Designing a nanobody against acetolactate synthase

The target was an acetolactate synthase sequence from Pseudomonadota, possibly a single domain of the protein. The site lay across several of its strands and the adjoining loops, where hydrophobic side chains sat among glutamates.

Target sequence: MSTLPSRPAASARPPTACFSVHAVAEPAVMPRVLEHFAKRGFVPTAWHSLVETATGELTIDLQVEGLDMELAQVIAASLRQIVSVETVLMSEKRVALTA

Starting nanobody: EVQLVESGGGVVQPGGSLRLSCAASGFAVSTRFMYWYRQAAGIERELIASIFRTGRPFYVKSVKGRFTISRDNSENTMYLQMNSLRAEDTGLYYCAKREFYADDSSFPDVEVKDYWGQGTLVTVSS

Co-folded model of the target and the binder:
């Protein structure tokens, strides 16, 4: 018997990617970030942004259903090249432990 | 390893000027948001100025117009020019950077690690 993948159903079902983007609060940042998803045909399925007025900084927390981790890493690398962006964290959304 | 070393503090009269330096190692100052904080005796550290990757500064109200943050990317050093100093500017001045991170077990919680220098003392007294 060949060894089966520990999570074959998970590899057949695209995961949800979560991004946390920390940037300067400038008008062009959110359109620029969104463009990197739109040009690949993705619509963020959740988007929360917050300006910290005490520092002039912007945080964008977003989720994209159906975005695999390999492509999500490529997108994260592209977002890090935006000069107004300091930090991009990307991780897979945790599902219930029944997975 | 990330290290930050402040220098340039000293004793100055009210109305005087000082220039603080923050020498960084282990990362390039041009790639991160960088910060100056200060701490007076018995008070928590307070943010006073930031410099973003673009070089654009941000100042809190109490120092705006008197302090100027800058950096020299070739020297990997950040500066704080302090003019029109007042007694309430007395304190220990720190430069800082932040790092945001999350591991798989902490999703979706984002964690913050702050890196500080040792501080440089500024005393404004007549």
């Amino acid at each position: 018997m060949s060894t089966l993948p520990s999570r074959p159903a998970a590899s057949a079902r695209p995961p949800t990617a979560c991004f946390s983007v920390h940037a300067v609060a400038e008008p062009a940042v959110m359109p620029r970030v969104l463009e990197h998803f739109a040009k690949r045909g993705f619509v963020p399925t959740a988007w929360h942004s917050l300006v910290e007025t005490a520092t002039g900084e912007l945080t964008i927390d977003l989720q994209v259903e159906g975005l695999d981790m390999e492509l999500a890493q490529v997108i994260a690398a592209s977002l890090r090249q935006i000069v107004s962006v300091e930090t991009v964290l990307m991780s897979e959304k945790r599902v219930a432990l029944t997975a | 390893e990330v290290q930050l070393v402040e220098s340039g503090g000293g004793v100055v009269q009210p109305g005087g000027s000082l220039r603080l330096s923050c020498a960084a190692s282990g990362f390039a100052v041009s790639t991160r948001f960088m910060y100056w904080y200060r701490q007076a005796a018995g008070i928590e550290r307070e943010l006073i100025a930031s410099i973003f990757r673009t070089g654009r500064p941000f100042y809190v109200k109490s120092v705006k117009g008197r302090f100027t943050i800058s950096r020299d990317n070739s020297e990997n050093t950040m500066y704080l020019q302090m003019n029109s100093l007042r007694a309430e500017d007395t304190g220990l001045y720190y430069c800082a950077k932040r790092e945001f991170y999350a591991d798989d077990s902490s999703f979706p919680d984002v964690e913050v690690k702050d890196y500080w220098g040792q501080g440089t003392l500024v005393t404004v007294s007549s």

Every structure and binding outcome here was computed, and none was measured. Numbering runs sequentially along each chain and follows no antibody scheme.

In the starting model, the nanobody's CDR1 lay against target A23, V24, E57 and E86. CDR2 reached the target loops around E26, T55 and V83, and CDR3 covered the strands around target H22 and L89. A script chose the swaps, making each step on the current lead, the best design so far. Swapped residues always belong to the nanobody.

Step 1 combined R53→I and F100→S. R53, in CDR2, had hydrogen-bonded to the backbone of target I82 and V85 and rested on V83, while F100, in CDR3, lay against target H22 and T87. Relative to the starting design, the pair was predicted to disfavor complex formation. No reliable pose emerged. Isoleucine cannot make those bonds and serine covers little surface, so either could have been responsible.

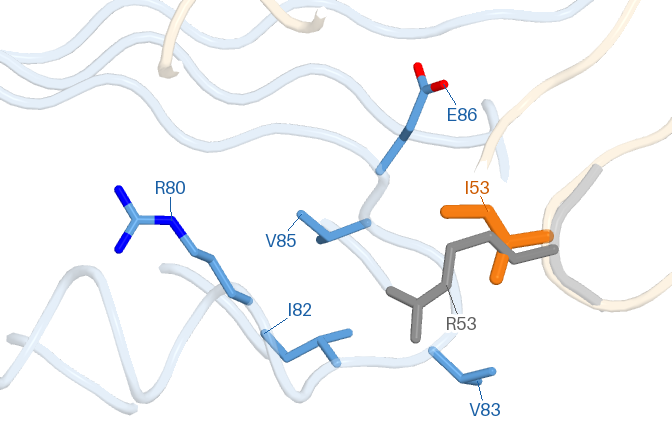
R53→I overlaid on the earlier pose near target I82, V83 and V85, with the old side chain gray, the new one orange and target residues blue. Here and below, any dashes link polar atoms that lie close in one sampled model; the description keeps to bonds found in a majority of the models.

Step 2 made R53→I, T54→M and F58→L, all in CDR2. Beside R53 and its backbone bonds, T54 had touched target V83, and F58 had covered target A54, T55 and G56. The modelled interface became weaker, and the binder could not be placed confidently. Losing the arginine was again a plausible cause, though not separable from the other swaps.

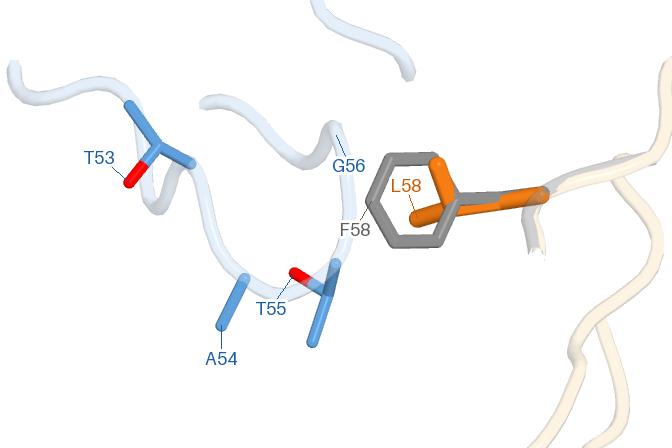
F58→L overlaid on the earlier pose beside target A54, T55 and G56.

Step 3 tried R53→F, R56→Y and Y101→L. R53 had held the target backbone around V83, R56 had formed a salt bridge with target E26, and Y101 had only grazed target L89. The prediction was a poorer binder, with no dependable pose. Aromatic rings probably could not replace the arginines' polar contacts, although Y101→L may also have contributed.

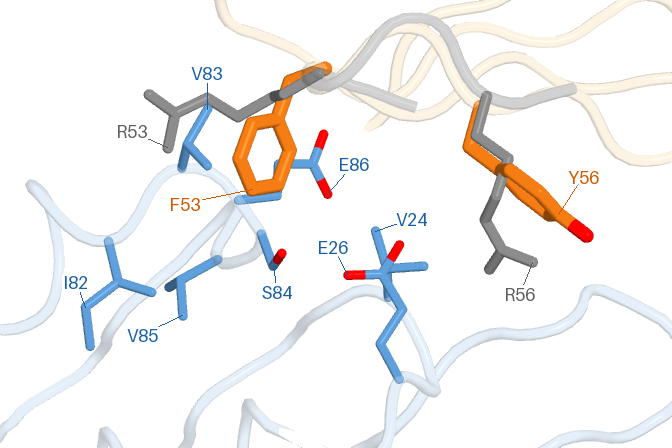
R53→F and R56→Y overlaid on the earlier pose near target E26, I82, V83 and V85.

Step 4 was A102→Y in CDR3, where the alanine had scarcely reached target L89. This variant was predicted to associate far more readily than the starting design and became the current lead. The tyrosine lay across target L89, M90 and S91, and binder R32 gained a hydrogen bond to target T87. The ring likely covered strand surface that a methyl group had left open.

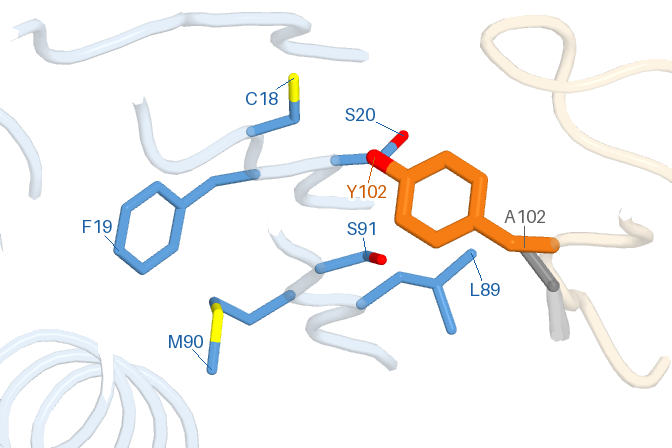
A102→Y with target L89, M90 and S91.

Step 5 was R32→Y in CDR1, replacing an arginine that leaned on target E86 and hydrogen-bonded to T87. In the prediction, this disfavored the complex relative to the current lead. The tyrosine only brushed E86, and binder D104 and F107 lost their contacts with target R94. A flexible, positive side chain probably suited this acidic spot better than a ring.

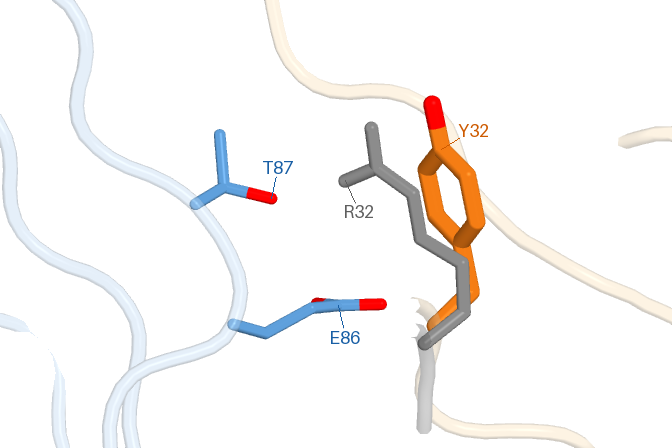
R32→Y with target E86 and T87.

Step 6 paired R32→G with F33→R. R32 had engaged target E86 and T87, while F33 had nestled among target A23, V24, E57 and E86, bonding to E86 through its own backbone. The computed interface became much weaker. G32 hardly reached E86. R33 made a salt bridge to target E57 and bonded to the T55 backbone, but binder Y35 stopped resting on E57. The new polar contacts apparently did not repay the lost packing.

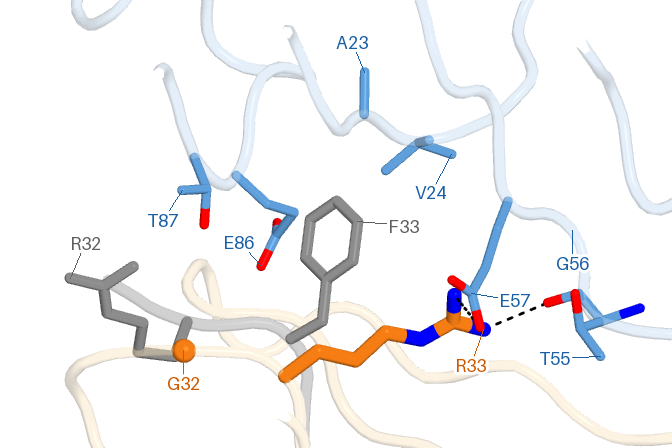
F33→R and R32→G with target V24, T55, E57 and E86.

Step 7 made F33→L and F58→V, replacing the rings that lay by target V24 and over target A54 to G56, respectively. The result was predicted to be a poorer binder. L33 kept the backbone bond and touched target E57 but left A23 and V24, and V58 reached only T55. Nearby contacts were both gained and lost. The smaller side chains probably covered too little of the site.

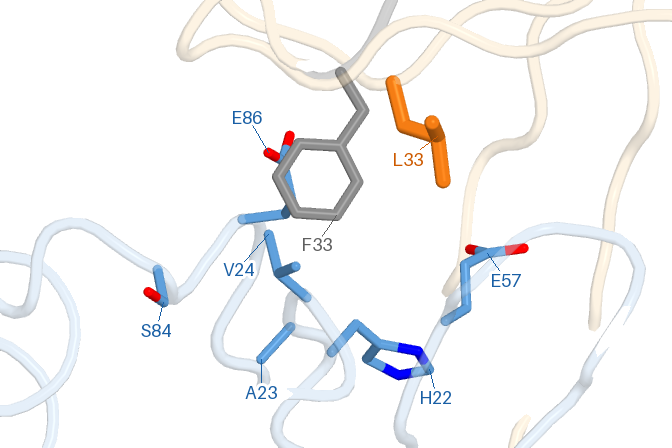
F33→L with target A23, V24, E57 and E86.

Step 8 combined T54→N and F100→Y. The threonine had touched target V83, and the phenylalanine target H22 and T87. The variant was expected to associate more readily, and both swaps joined Y102 in the current lead. N54 kept V83 and added a hydrogen bond to target E26, Y100 kept the same partners, and binder R32 bonded to the target E86 backbone. The amide's reach toward E26 offered a plausible reason, but this step did not isolate it.

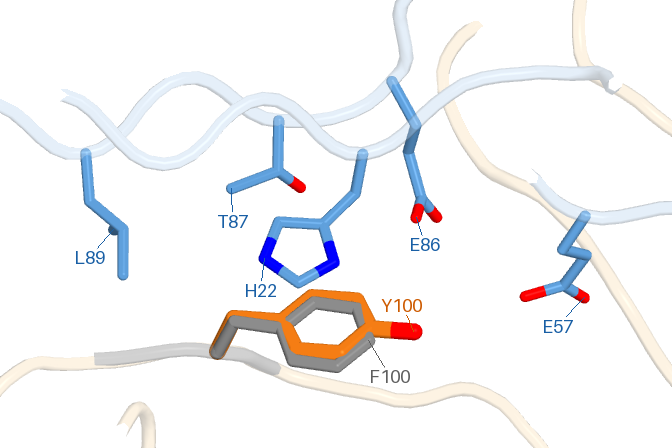
F100→Y with target H22, T87 and L89.

Step 9 was Y101→N, at a CDR3 position with only a glancing contact to target L89. It was predicted to disfavor complex formation strongly, and no trustworthy pose remained. Direct contacts did not explain this. The ring may have supported the shape of CDR3.

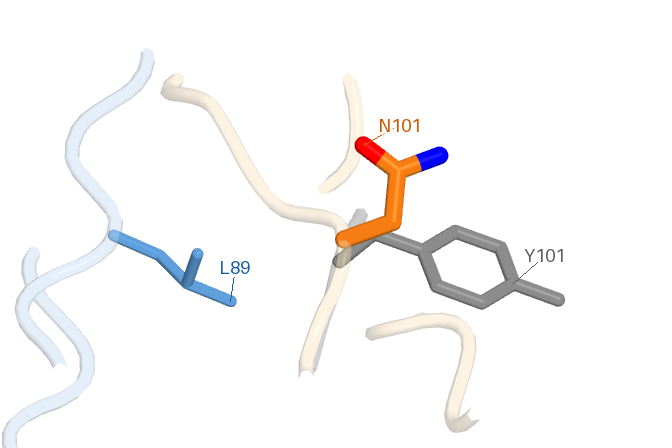
Y101→N overlaid on the earlier pose near target L89.

Step 10 was F33→W, at the ring seated among target A23, V24, E57 and E86. The modelled interface became far weaker. Tryptophan kept those partners, reached target H22 and added a hydrogen bond to E86, but binder R32 lost its hold on E86 and binder F52 came off E57. The larger ring seemingly gained its contacts by displacing its neighbors.

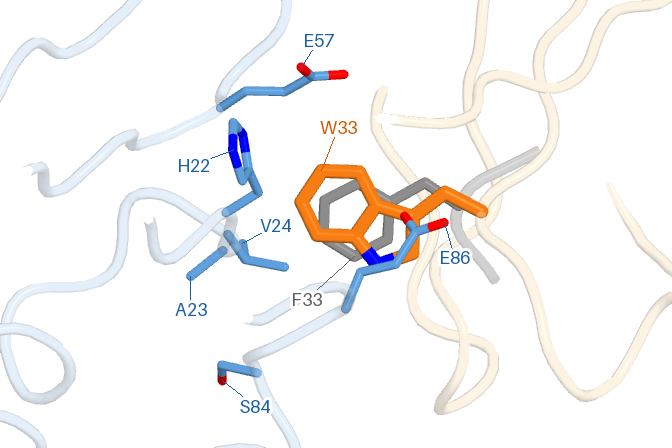
F33→W with target H22, A23, V24, E57 and E86.

Step 11 made Y35→F, F58→D and Y102→D. Y35 had hydrogen-bonded to target E57, and F58 had covered the target's T55 loop. Y102 had lain on target L89 to S91, by now also bonding to the S20 backbone. The prediction was a much poorer binder that could not be placed reliably. Removing a hydroxyl and two rings while adding negative charge near an acidic site offered several possible causes.

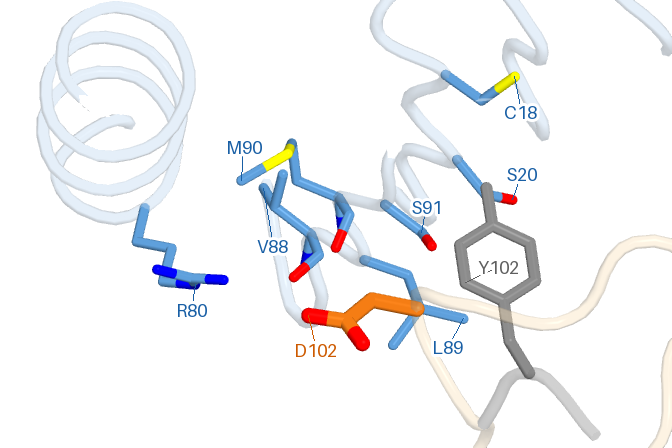
Y102→D overlaid on the earlier pose near target S20, L89, M90 and S91.

Step 12 was R98→L at the base of CDR3, where the arginine had made only marginal contact with target E86. The variant was computed to associate far less readily and had no convincing pose. So faint a contact did not account for that. Perhaps the arginine supported the loop or complemented the nearby target glutamates.

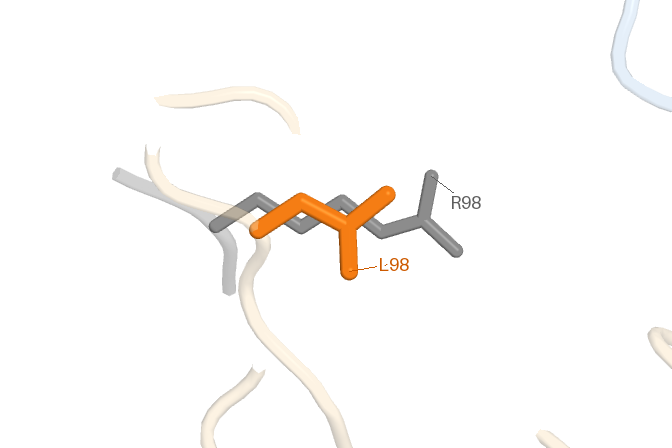
R98→L, with no target residue close enough to be drawn.

Step 13 tried N54→T, R56→K and Y100→F. N54 and R56 had both engaged target E26, and Y100 had rested on target H22 and T87. Together the swaps were predicted to disfavor the complex. K56 kept the salt bridge and F100 the packing, but T54 lacked the bond to E26, and binder R53 lost one to the target R80 backbone. The thinner hydrogen bonding around CDR2 was a likely cause.

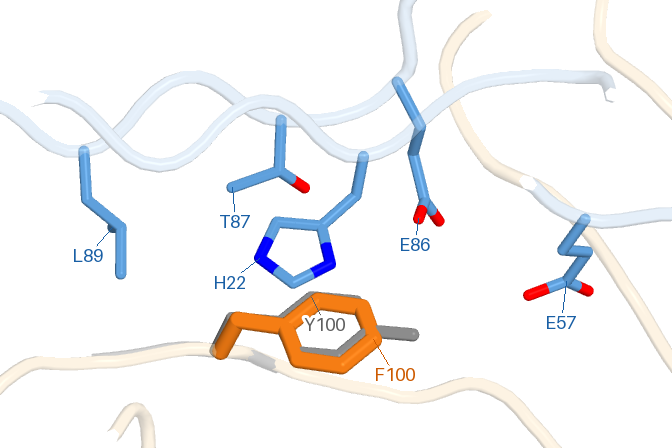
Y100→F with target H22, T87 and L89.

Step 14 made A28→T and V29→F in CDR1 and D114→Y in CDR3. None of the old residues had touched the target consistently. The predicted interface became stronger, and all three swaps entered the current lead. The new residues made no lasting target contact either, but binder R98 gained a salt bridge to target E57. An indirect effect on loop position was plausible, with no way to credit one swap.

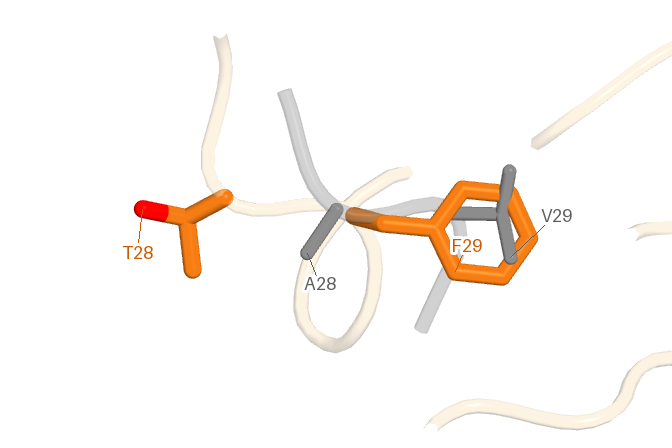
A28→T and V29→F, with no target residue close enough to be drawn.

Step 15 was Y100→F alone, at the ring against target H22 and T87. Predicted binding was essentially unchanged, and the current lead kept its tyrosine. Phenylalanine touched the same residues, so the hydroxyl seemed dispensable. That pointed toward N54 as the useful part of step 8, although the background had since changed.

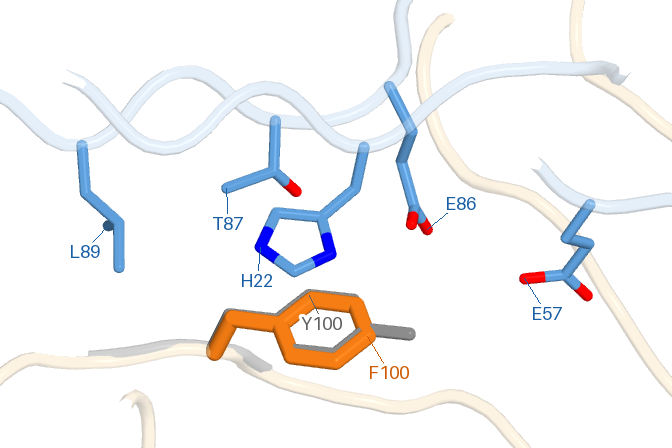
Y100→F among target H22, E57, E86, T87 and L89.

Step 16 paired F33→R with F58→L. F33 had sat among target A23, V24, E57 and E86, and F58 over target A54 to G56. The variant was expected to associate much less readily. R33 bonded to the target T55 backbone and touched E86, while L58 only skimmed its loop. Binder Y100 gained a bond to target E57, but binder R32, F52 and R53 all lost packing. Removing both rings probably loosened the surrounding interface.

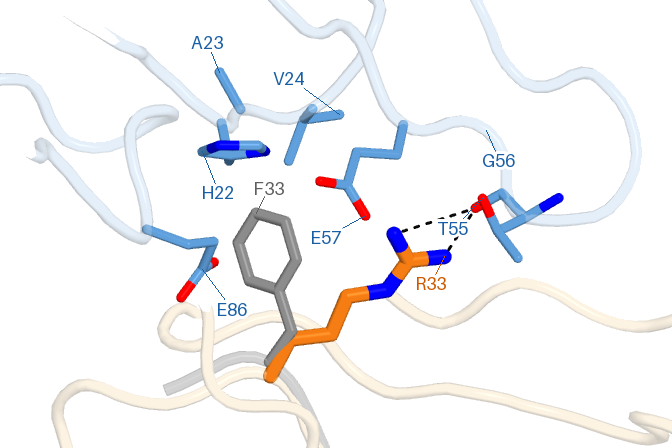
F33→R with target A23, V24, T55, E57 and E86.

Step 17 combined F33→L and Y35→I. Both rings had touched target E57, with Y35 also hydrogen-bonding to it and F33 reaching A23, V24 and E86. The modelled interface became weaker. L33 kept E57 and E86 but lost A23 and V24, and I35 had no stable target contact. Binder Y100 gained a bond to E57, while binder R53 lost its bond to target I82. The aliphatic replacements likely fell short of surfaces the rings had reached.

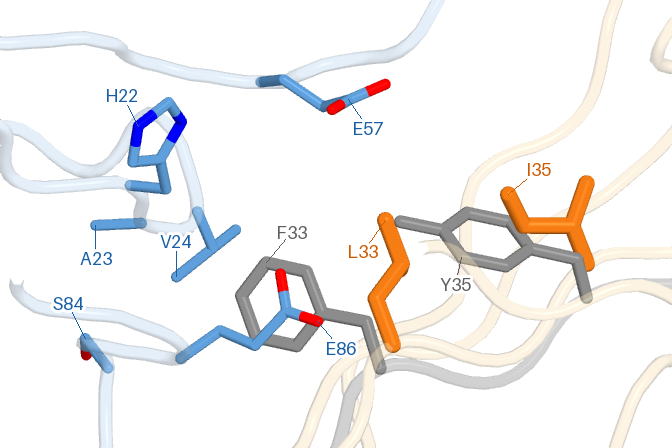
F33→L and Y35→I with target A23, V24, E57 and E86.

The best design overall came from step 14 and was predicted to bind far better than the start, with a confidently modelled interface. It carried A28→T, V29→F, T54→N, F100→Y, A102→Y and D114→Y.

Final nanobody: EVQLVESGGGVVQPGGSLRLSCAASGFTFSTRFMYWYRQAAGIERELIASIFRNGRPFYVKSVKGRFTISRDNSENTMYLQMNSLRAEDTGLYYCAKREYYYDDSSFPDVEVKYYWGQGTLVTVSS

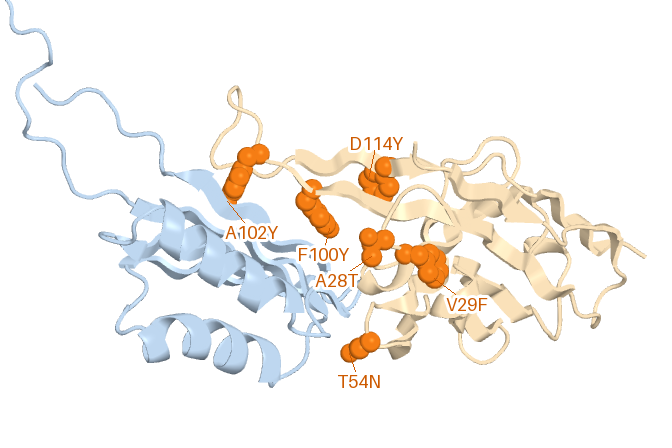
The whole final complex, with the target pale blue, the binder pale orange and side chains that differ from the start as orange spheres.

For this target, the predictions favored aromatic packing bordered by positive charges and hydrogen-bond donors. The clearest single gain was tyrosine at binder position 102, covering target L89 to S91. At binder position 33, phenylalanine seemed the best fit beside target A23 and V24: tryptophan fared much worse alone, and leucine and arginine appeared only in losing combinations. Binder position 100 accepted phenylalanine or tyrosine. Binder Y35 against target E57 and binder F58 over the target's T55 loop also looked worth keeping, though neither was changed alone.

On the polar side, the favored binder set R32 against target E86 and T87, R98 against target E57, N54 and R56 against target E26, and R53 against the target backbone at R80, I82 and V85. Single swaps supported R32 and R98, while the evidence for the CDR2 residues came from combinations. The predictions argued against trading these arginines for hydrophobic residues, shrinking the interface rings and, less certainly, adding acidic side chains. They also argued against treating a residue with little contact as free to change, since replacing binder Y101 or R98 sharply reduced predicted binding.